The starting design was a 69-residue helical minibinder, set against a DUF488 domain-containing protein. All the structures and binding effects described here came from computation, and none was measured.

Target sequence: MNIKLKRTYDAPEANDGYRVLVDRLWPRGIKKENLHADEWAKTIAPTTECRKTFNHDPERFDSFVSTYTAELNSNPDAETFVEQLKKLDLTTVTLLFSDKDTKYNNAVVLKKWLESKLK

Starting binder: MLEGLSEEEVRRIVRFGERNYPNLSPRNRAIFEAFLAEARRQYGDLPPAPASADPSATARAFRRLLASQ

Co-folded model of the target and the binder:
């Protein structure tokens, strides 16, 4: 399974495959019919506390990785999401995120976590 | 195959399968094709569900189809 990352504000492309919004909040200024997401995995996004502690600060990213990974490891919805992806057996999944920072964001952490579970 | 599915759920499965057809595995593509043939027999030319306020609805409907197999 190929896992891609794309900002919610970037144009959808045919090769995006299965598009999953992985933020807890809906992207500001995008109507639901215009996001073209196949799923909103809201319950596996970082908790509000985890997100606020990180506060988009690259210097806090290592701490954020540890905290968010621990949340994913203990979240039954994250386990269910992995099982559902395996059942769907799709070639490509694209994780949609709103953060302007394409290197230091929640989708980067989730991608690595999923890759470890989907091997 | 259509057991326990409302017409709205059938339309959602059609939307998901058509949208994701190139991305489906051969096995899941065959499941979808069999489903689509049966849906056409029961409902005729059933249009796919429109975009919904809940973007997960079509994915949930399709996963229910797969679970029934």
């Amino acid at each position: 399974m190929n896992i891609k990352l794309k900002r919610t504000y970037d144009a959808p492309e045919a090769n995006d495959g299965y598009r999953v919004l992985v933020d807890r909040l809906w992207p500001r200024g995008i109507k639901k019919e215009n996001l073209h997401a196949d799923e909103w995995a809201k319950t596996i996004a970082p908790t509000t506390e985890c997100r606020k502690t990180f506060n988009h600060d690259p210097e806090r990213f290592d701490s954020f990785v540890s905290t968010y990974t621990a949340e994913l490891n203990s979240n039954p919805d994250a386990e269910t999401f992995v099982e559902q992806l395996k059942k769907l057996d799709l070639t490509t999944v694209t994780l949609l995120f709103s953060d302007k920072d394409t290197k230091y964001n929640n989708a980067v952490v989730l991608k690595k976590w999923l890759e470890s579970k989907l091997k | 195959m259509l057991e326990g599915l409302s017409e709205e759920e059938v339309r959602r499965i059609v939307r998901f399968g058509e949208r994701n057809y190139p991305n489906l595995s051969p096995r899941n593509r065959a499941i979808f094709e069999a489903f689509l043939a049966e849906a056409r027999r029961q409902y005729g030319d059933l249009p796919p569900a429109p975009a919904s306020a809940d973007p997960s609805a079509t994915a949930r409907a399709f996963r229910r189809l797969l679970a029934s197999q």

The binder's first helix lay across the target's Tyr18, Asp38 and Leu90 to Thr92. Its second helix reached the backbone of target Lys87 and Leu88, and its third ran from the target's Ala37 to Trp40 loop over to Gln84 and Leu88. Below, mutated residues always belong to the binder, and the residues they contact belong to the target.

## Variant 1

Tryptophan went in place of Leu66, which packed on Leu88, and tyrosine in place of Ala67, which had no steady contact. The result was a poorer predicted binder than the start. Tyr67 reached Lys87, but Trp66 only grazed Lys87 and Leu88, and the binder's Phe16 lost Leu88. The added bulk may have loosened the packing around that leucine.

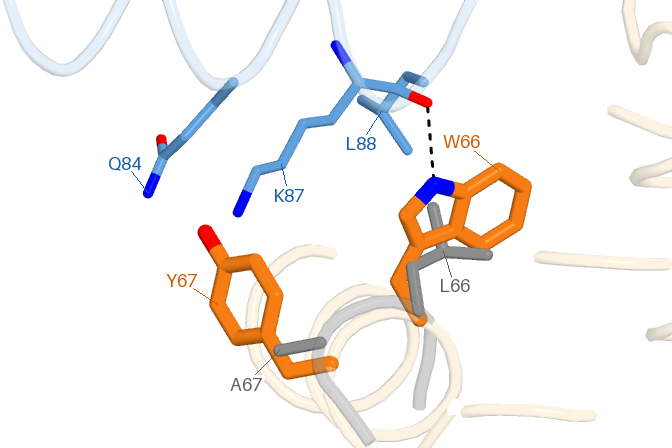
Tryptophan in place of Leu66 and tyrosine in place of Ala67 near target Lys87 and Leu88, with old side chains gray, new ones orange and target residues blue. The close-ups each come from a single predicted structure, whose polar contacts are dashed; the text counts only contacts that most of the models share.

## Variant 2

This variant had tryptophan in place of Arg19, a salt-bridge partner of Asp38, and asparagine in place of Arg63, which paired with Glu39 and packed on Gln84 and Leu88. It was a poorer predicted binder. Trp19 hydrogen-bonded to Asp38 and Asn63 kept only Leu88, so losing both charge pairs is a plausible cause.

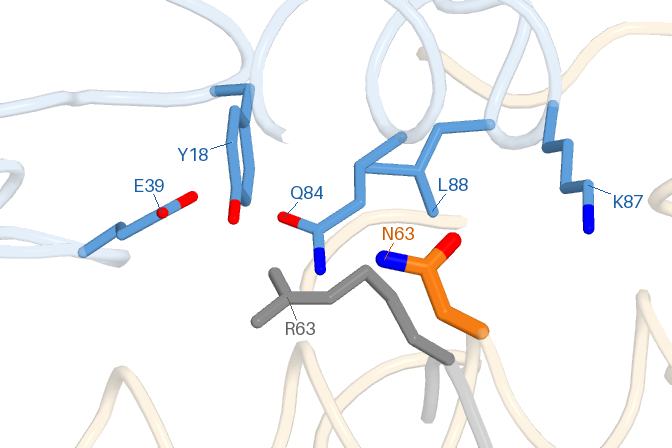
Asparagine in place of Arg63, with target Glu39, Gln84 and Leu88.

## Variant 3

Glutamine came in place of Arg19, again the partner of Asp38, and arginine in place of Ser56, which touched Glu39 and hydrogen-bonded to the Trp40 backbone. Together they made a poorer predicted binder. Gln19 held no steady contact, while Arg56 lay against Glu39 and Trp40 without the hydrogen bond. Either lost polar link could have mattered.

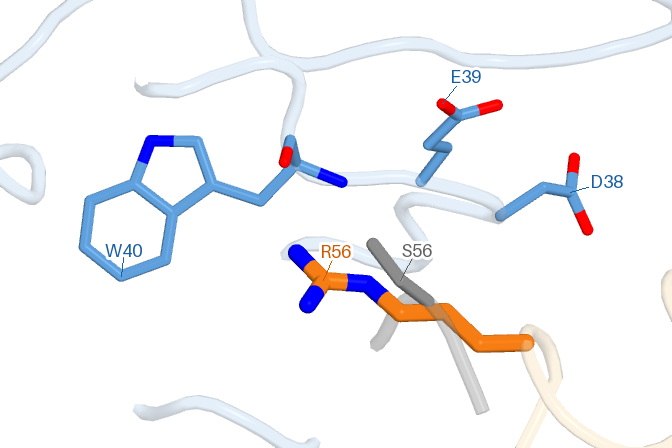
Arginine in place of Ser56, beside target Glu39 and Trp40.

## Variant 4

The mutations were valine in place of Ala53, which brushed Lys32, and histidine in place of Asp54, which had no regular partner. As a predicted binder, this variant was about level with the start, which remained the running best. Both new side chains only skimmed the target, suggesting that this binder loop was peripheral.

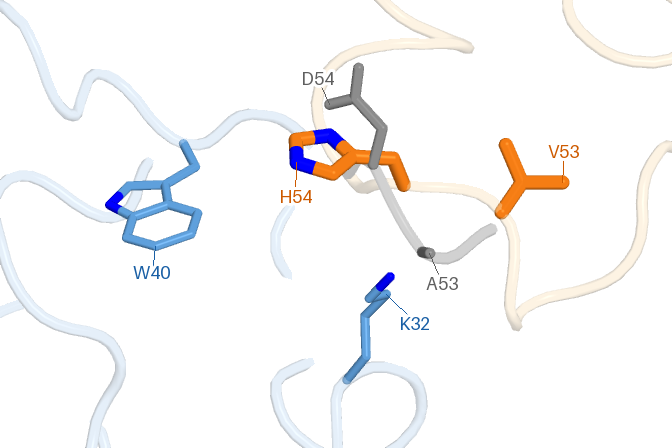
Valine in place of Ala53 and histidine in place of Asp54 near target Lys32 and Trp40, with the old binder laid onto the new pose.

## Variant 5

Glutamine went in place of Arg12, which had no steady contact, and glutamate in place of Ser56, by Glu39 and Trp40. This gave a better predicted binder, and both mutations were carried forward. Gln12 stayed off the target, Glu56 kept the serine's contacts, and the binder's Pro55 picked up Asp38. Those contacts do little to explain the gain, especially with one acid now beside another.

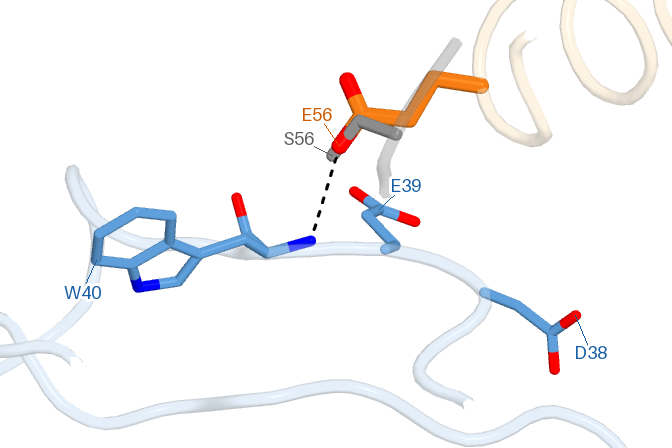
Glutamate in place of Ser56, with target Asp38, Glu39 and Trp40.

## Variant 6

The single mutation was leucine in place of Arg63, which in the running best packed on Gln84 and Leu88 but no longer paired with Glu39. A better predicted binder emerged and became the running best. Leu63 touched the same two residues. A compact hydrocarbon probably suited Leu88 better than a long, flexible side chain carrying an unpaired charge.

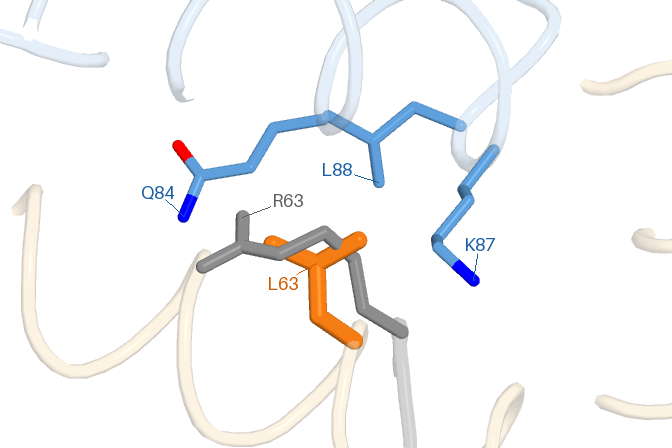
Leucine in place of Arg63, by target Gln84 and Leu88.

## Variant 7

Here phenylalanine stood in place of Gln12, which lay clear of the target, and arginine in place of Glu56, which rested against the like-charged Glu39. The variant was a poorer predicted binder than the running best. Phe12 found no partner, and Arg56 only grazed Asp38, Glu39 and Trp40. Although its charge complemented that acidic loop, no salt bridge formed to replace the lost packing.

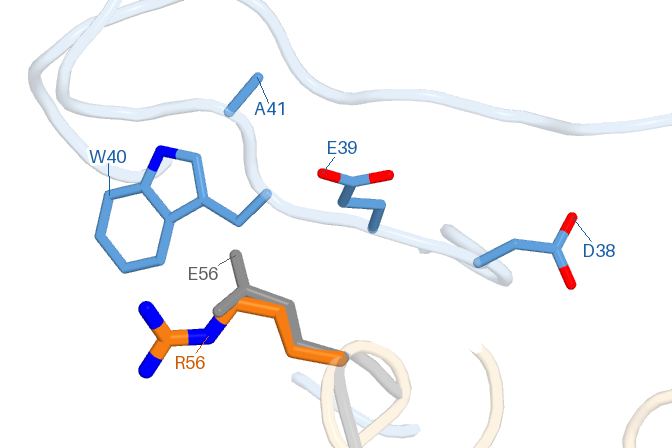
Arginine in place of Glu56, near target Asp38, Glu39 and Trp40.

## Variant 8

Leucine was put in place of Phe16, which spanned Tyr18 and Leu88, and isoleucine in place of Leu24, which brushed Asp89 and Leu90. The pair yielded a poorer predicted binder. Leu16 reached only Tyr18, and Ile24 remained marginal. The binder's Asn20 gained hydrogen bonds, but its Asn23 lost packing on Leu90 and Thr91, so the smaller residue at 16 may have let the helix shift.

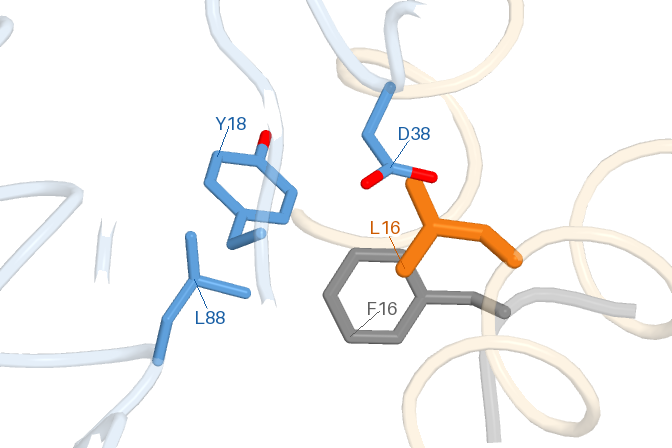
Leucine in place of Phe16, with target Tyr18 and Leu88.

## Variant 9

This variant carried asparagine in place of Leu24, lightly touching Asp89 and Leu90, and tyrosine in place of Asn28, which hydrogen-bonded to the backbone of Lys87 and Leu88. It was a far poorer predicted binder, with no reliable placement on the target. A tyrosine could hardly reproduce the short amide's bonds, though the polar residue at 24 may also have hurt.

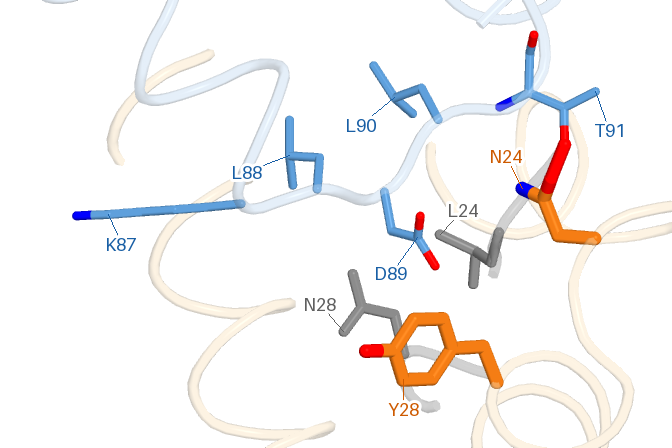
Tyrosine in place of Asn28 and asparagine in place of Leu24, by target Lys87 to Thr91.

## Variant 10

Aspartate went in place of Glu56, next to Glu39, and phenylalanine in place of Leu66, on Leu88. What came out was a much poorer predicted binder whose position was uncertain. With no contacts to read, crowding at Leu88 and a less adaptable acid near Glu39 are only guesses.

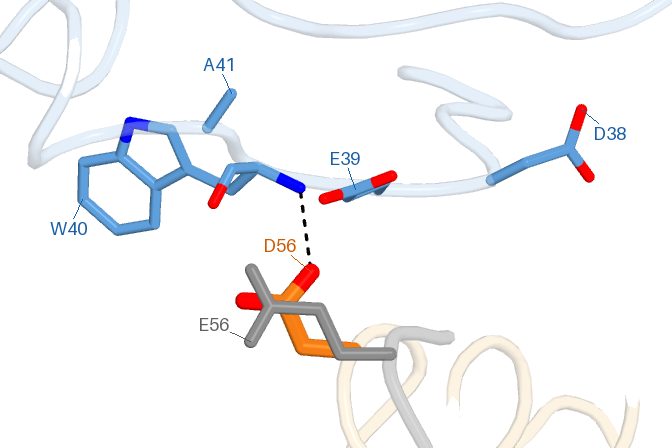
Aspartate in place of Glu56, with target Asp38 to Ala41.

## Variant 11

Valine came in place of Asn20, which skimmed Tyr18 and Asp38, and aspartate in place of Asn23, which packed on Leu90 and Thr91 and hydrogen-bonded to the backbone of Thr91 and Thr92. This was a far poorer predicted binder, and it could not be docked with confidence. Aspartate has asparagine's shape but lacks its hydrogen-bond donor, which may have undone those links.

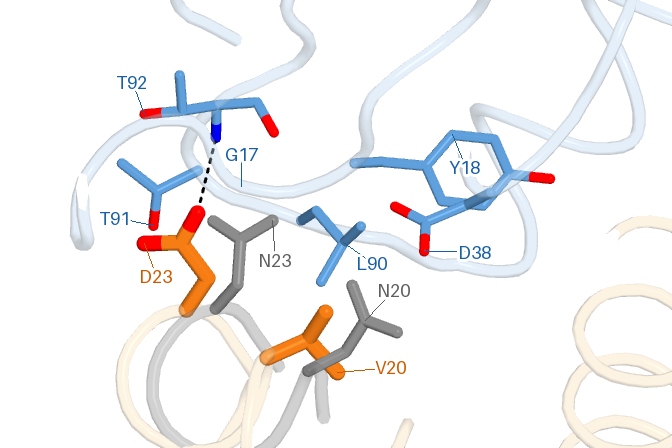
Aspartate in place of Asn23 and valine in place of Asn20, near target Tyr18, Thr91 and Thr92.

## Variant 12

The mutations were histidine in place of Pro55, which sat on Asp38, and tyrosine in place of Phe62, which just reached Leu88. They produced a much poorer predicted binder. His55 lay on His36 and Ala37 instead, Tyr62 still only grazed Leu88, and the binder's Phe16 lost Leu88. A new salt bridge from binder Asp54 to Lys32 apparently could not offset the rearrangement.

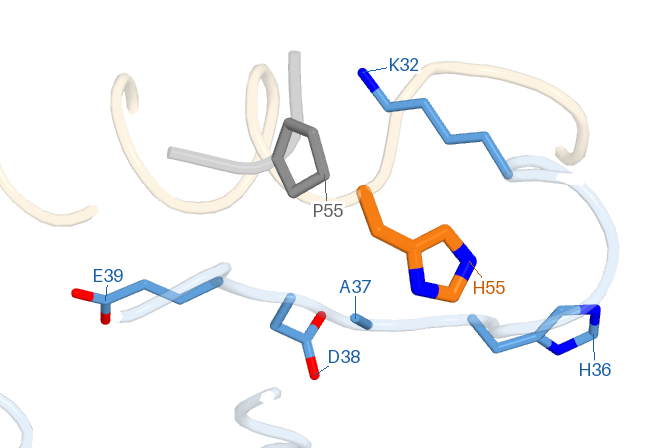
Histidine in place of Pro55, with target His36, Ala37 and Asp38.

## Variant 13

Leucine went in place of Asn23, the partner of Leu90 to Thr92, and aspartate in place of Glu56, which packed on Glu39. The outcome was a poorer predicted binder. Leu23 packed on Gly17, Tyr18 and Leu90 and kept the backbone-to-backbone bond with Thr91, but lost the side-chain hydrogen bonds. Asp56 kept the charge repulsion without the packing, so both mutations could have contributed.

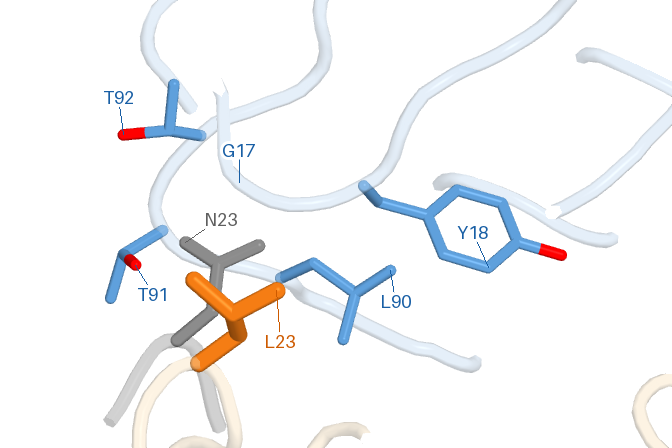
Leucine in place of Asn23, among target Gly17, Tyr18, Leu90 and Thr91.

## Variant 14

This one had isoleucine in place of Asn20, loosely by Tyr18 and Asp38, and threonine in place of Asn23, bonded to Thr91 and Thr92. It proved a far poorer predicted binder. Both new residues packed on Gly17, only the backbone bond to Thr91 survived at 23, and the binder's Phe16 lost Leu88. Threonine was probably too short to stand in for the amide.

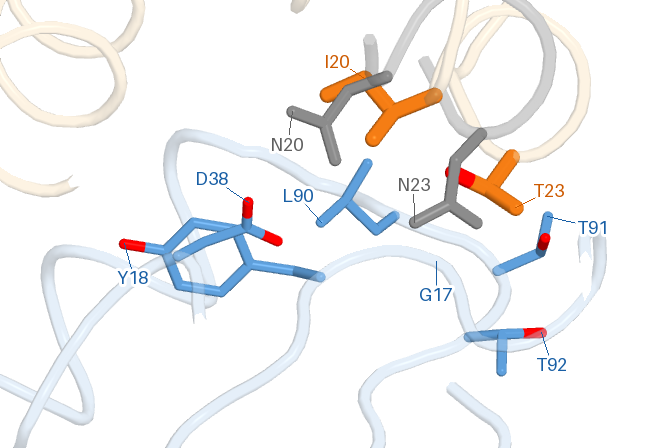
Threonine in place of Asn23 and isoleucine in place of Asn20, with target Gly17, Thr91 and Thr92.

## Variant 15

Phenylalanine was tried in place of Arg19, paired with Asp38, and tyrosine in place of Leu63, on Gln84 and Leu88. The combination was a poorer predicted binder. Phe19 made no lasting contact, and Tyr63 traded Leu88 for Lys87. Losing the salt bridge and the leucine-to-leucine packing likely outweighed the small contacts gained nearby.

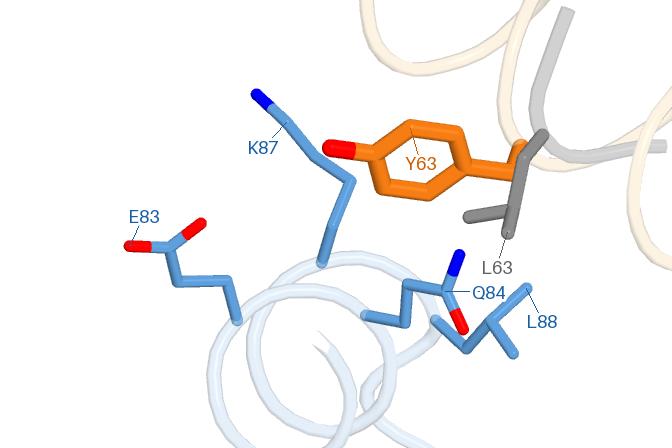
Tyrosine in place of Leu63, near target Gln84, Lys87 and Leu88.

## Variant 16

Threonine went in place of Asn23, with its bonds to Thr91 and Thr92, and aspartate in place of Leu63, with its packing on Gln84 and Leu88. A far poorer predicted binder resulted, lacking any dependable pose. Removing the amide while putting a charge against Leu88 may have weakened two anchors at once.

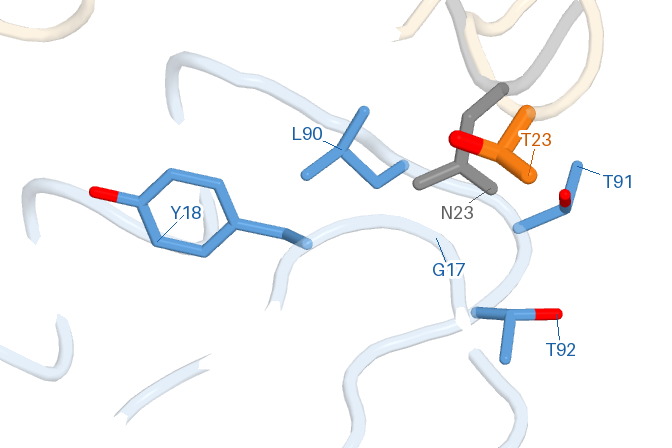
Threonine in place of Asn23, by target Leu90, Thr91 and Thr92.

## Variant 17

Arginine came in place of Val14, which had no steady contact, and threonine in place of Ala59, which brushed Tyr18. This was a better predicted binder and became the running best. Arg14 stayed away from the target, while Thr59 hydrogen-bonded to Tyr18. That bond is the likelier explanation, though the two mutations were never tested apart.

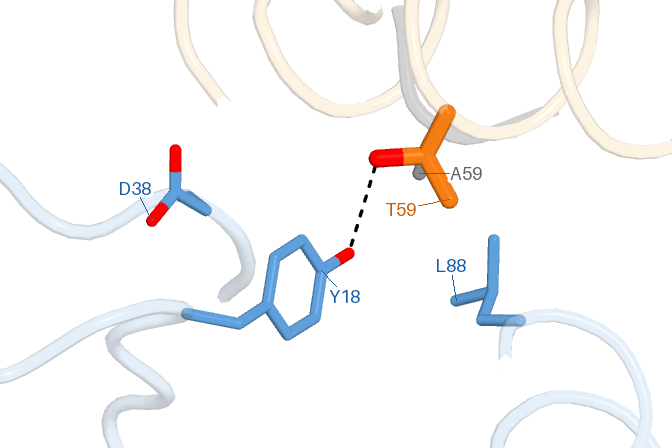
Threonine in place of Ala59, with target Tyr18.

## The final design

Variant 17 was the best overall, and a far better predicted binder than the start, with a confidently modelled interface. It carried Gln12, Arg14, Glu56, Thr59 and Leu63, of which only Leu63 had been introduced alone.

Final binder: MLEGLSEEEVRQIRRFGERNYPNLSPRNRAIFEAFLAEARRQYGDLPPAPASADPEATTRAFLRLLASQ

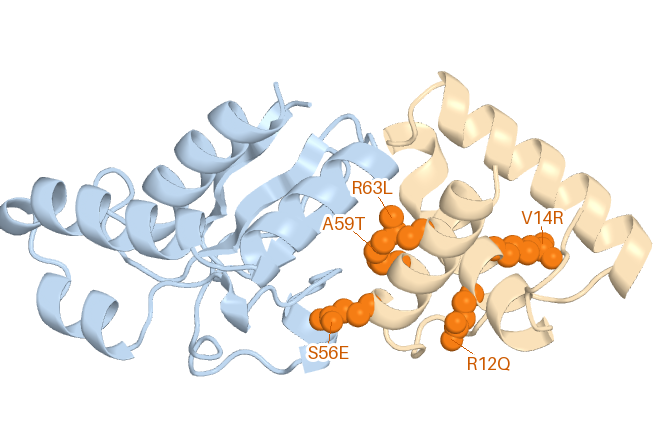
The final complex, with the target pale blue, the binder pale orange and the side chains that differ from the start as orange spheres.

The predictions favored hydrophobic packing around target Leu88, supplied by binder Phe16, Leu63 and Leu66, with Phe16 also covering target Tyr18. They favored asparagine at binder positions 23 and 28, bonding to the target backbone at Thr91 and Thr92 and at Lys87 and Leu88. Binder Arg19 suited target Asp38, and a small hydroxyl side chain at 59 suited target Tyr18. Binder Pro55 and Glu56 fitted along the target's Asp38 to Trp40 loop, although charge did not explain the glutamate.

The changes to avoid appeared to be replacing Arg19, Asn23 or Asn28, shrinking Phe16, putting aromatics at 63 or 66 or short polar side chains at 63, and using arginine or aspartate at 56. All were tried only in pairs, so each warning remains an inference.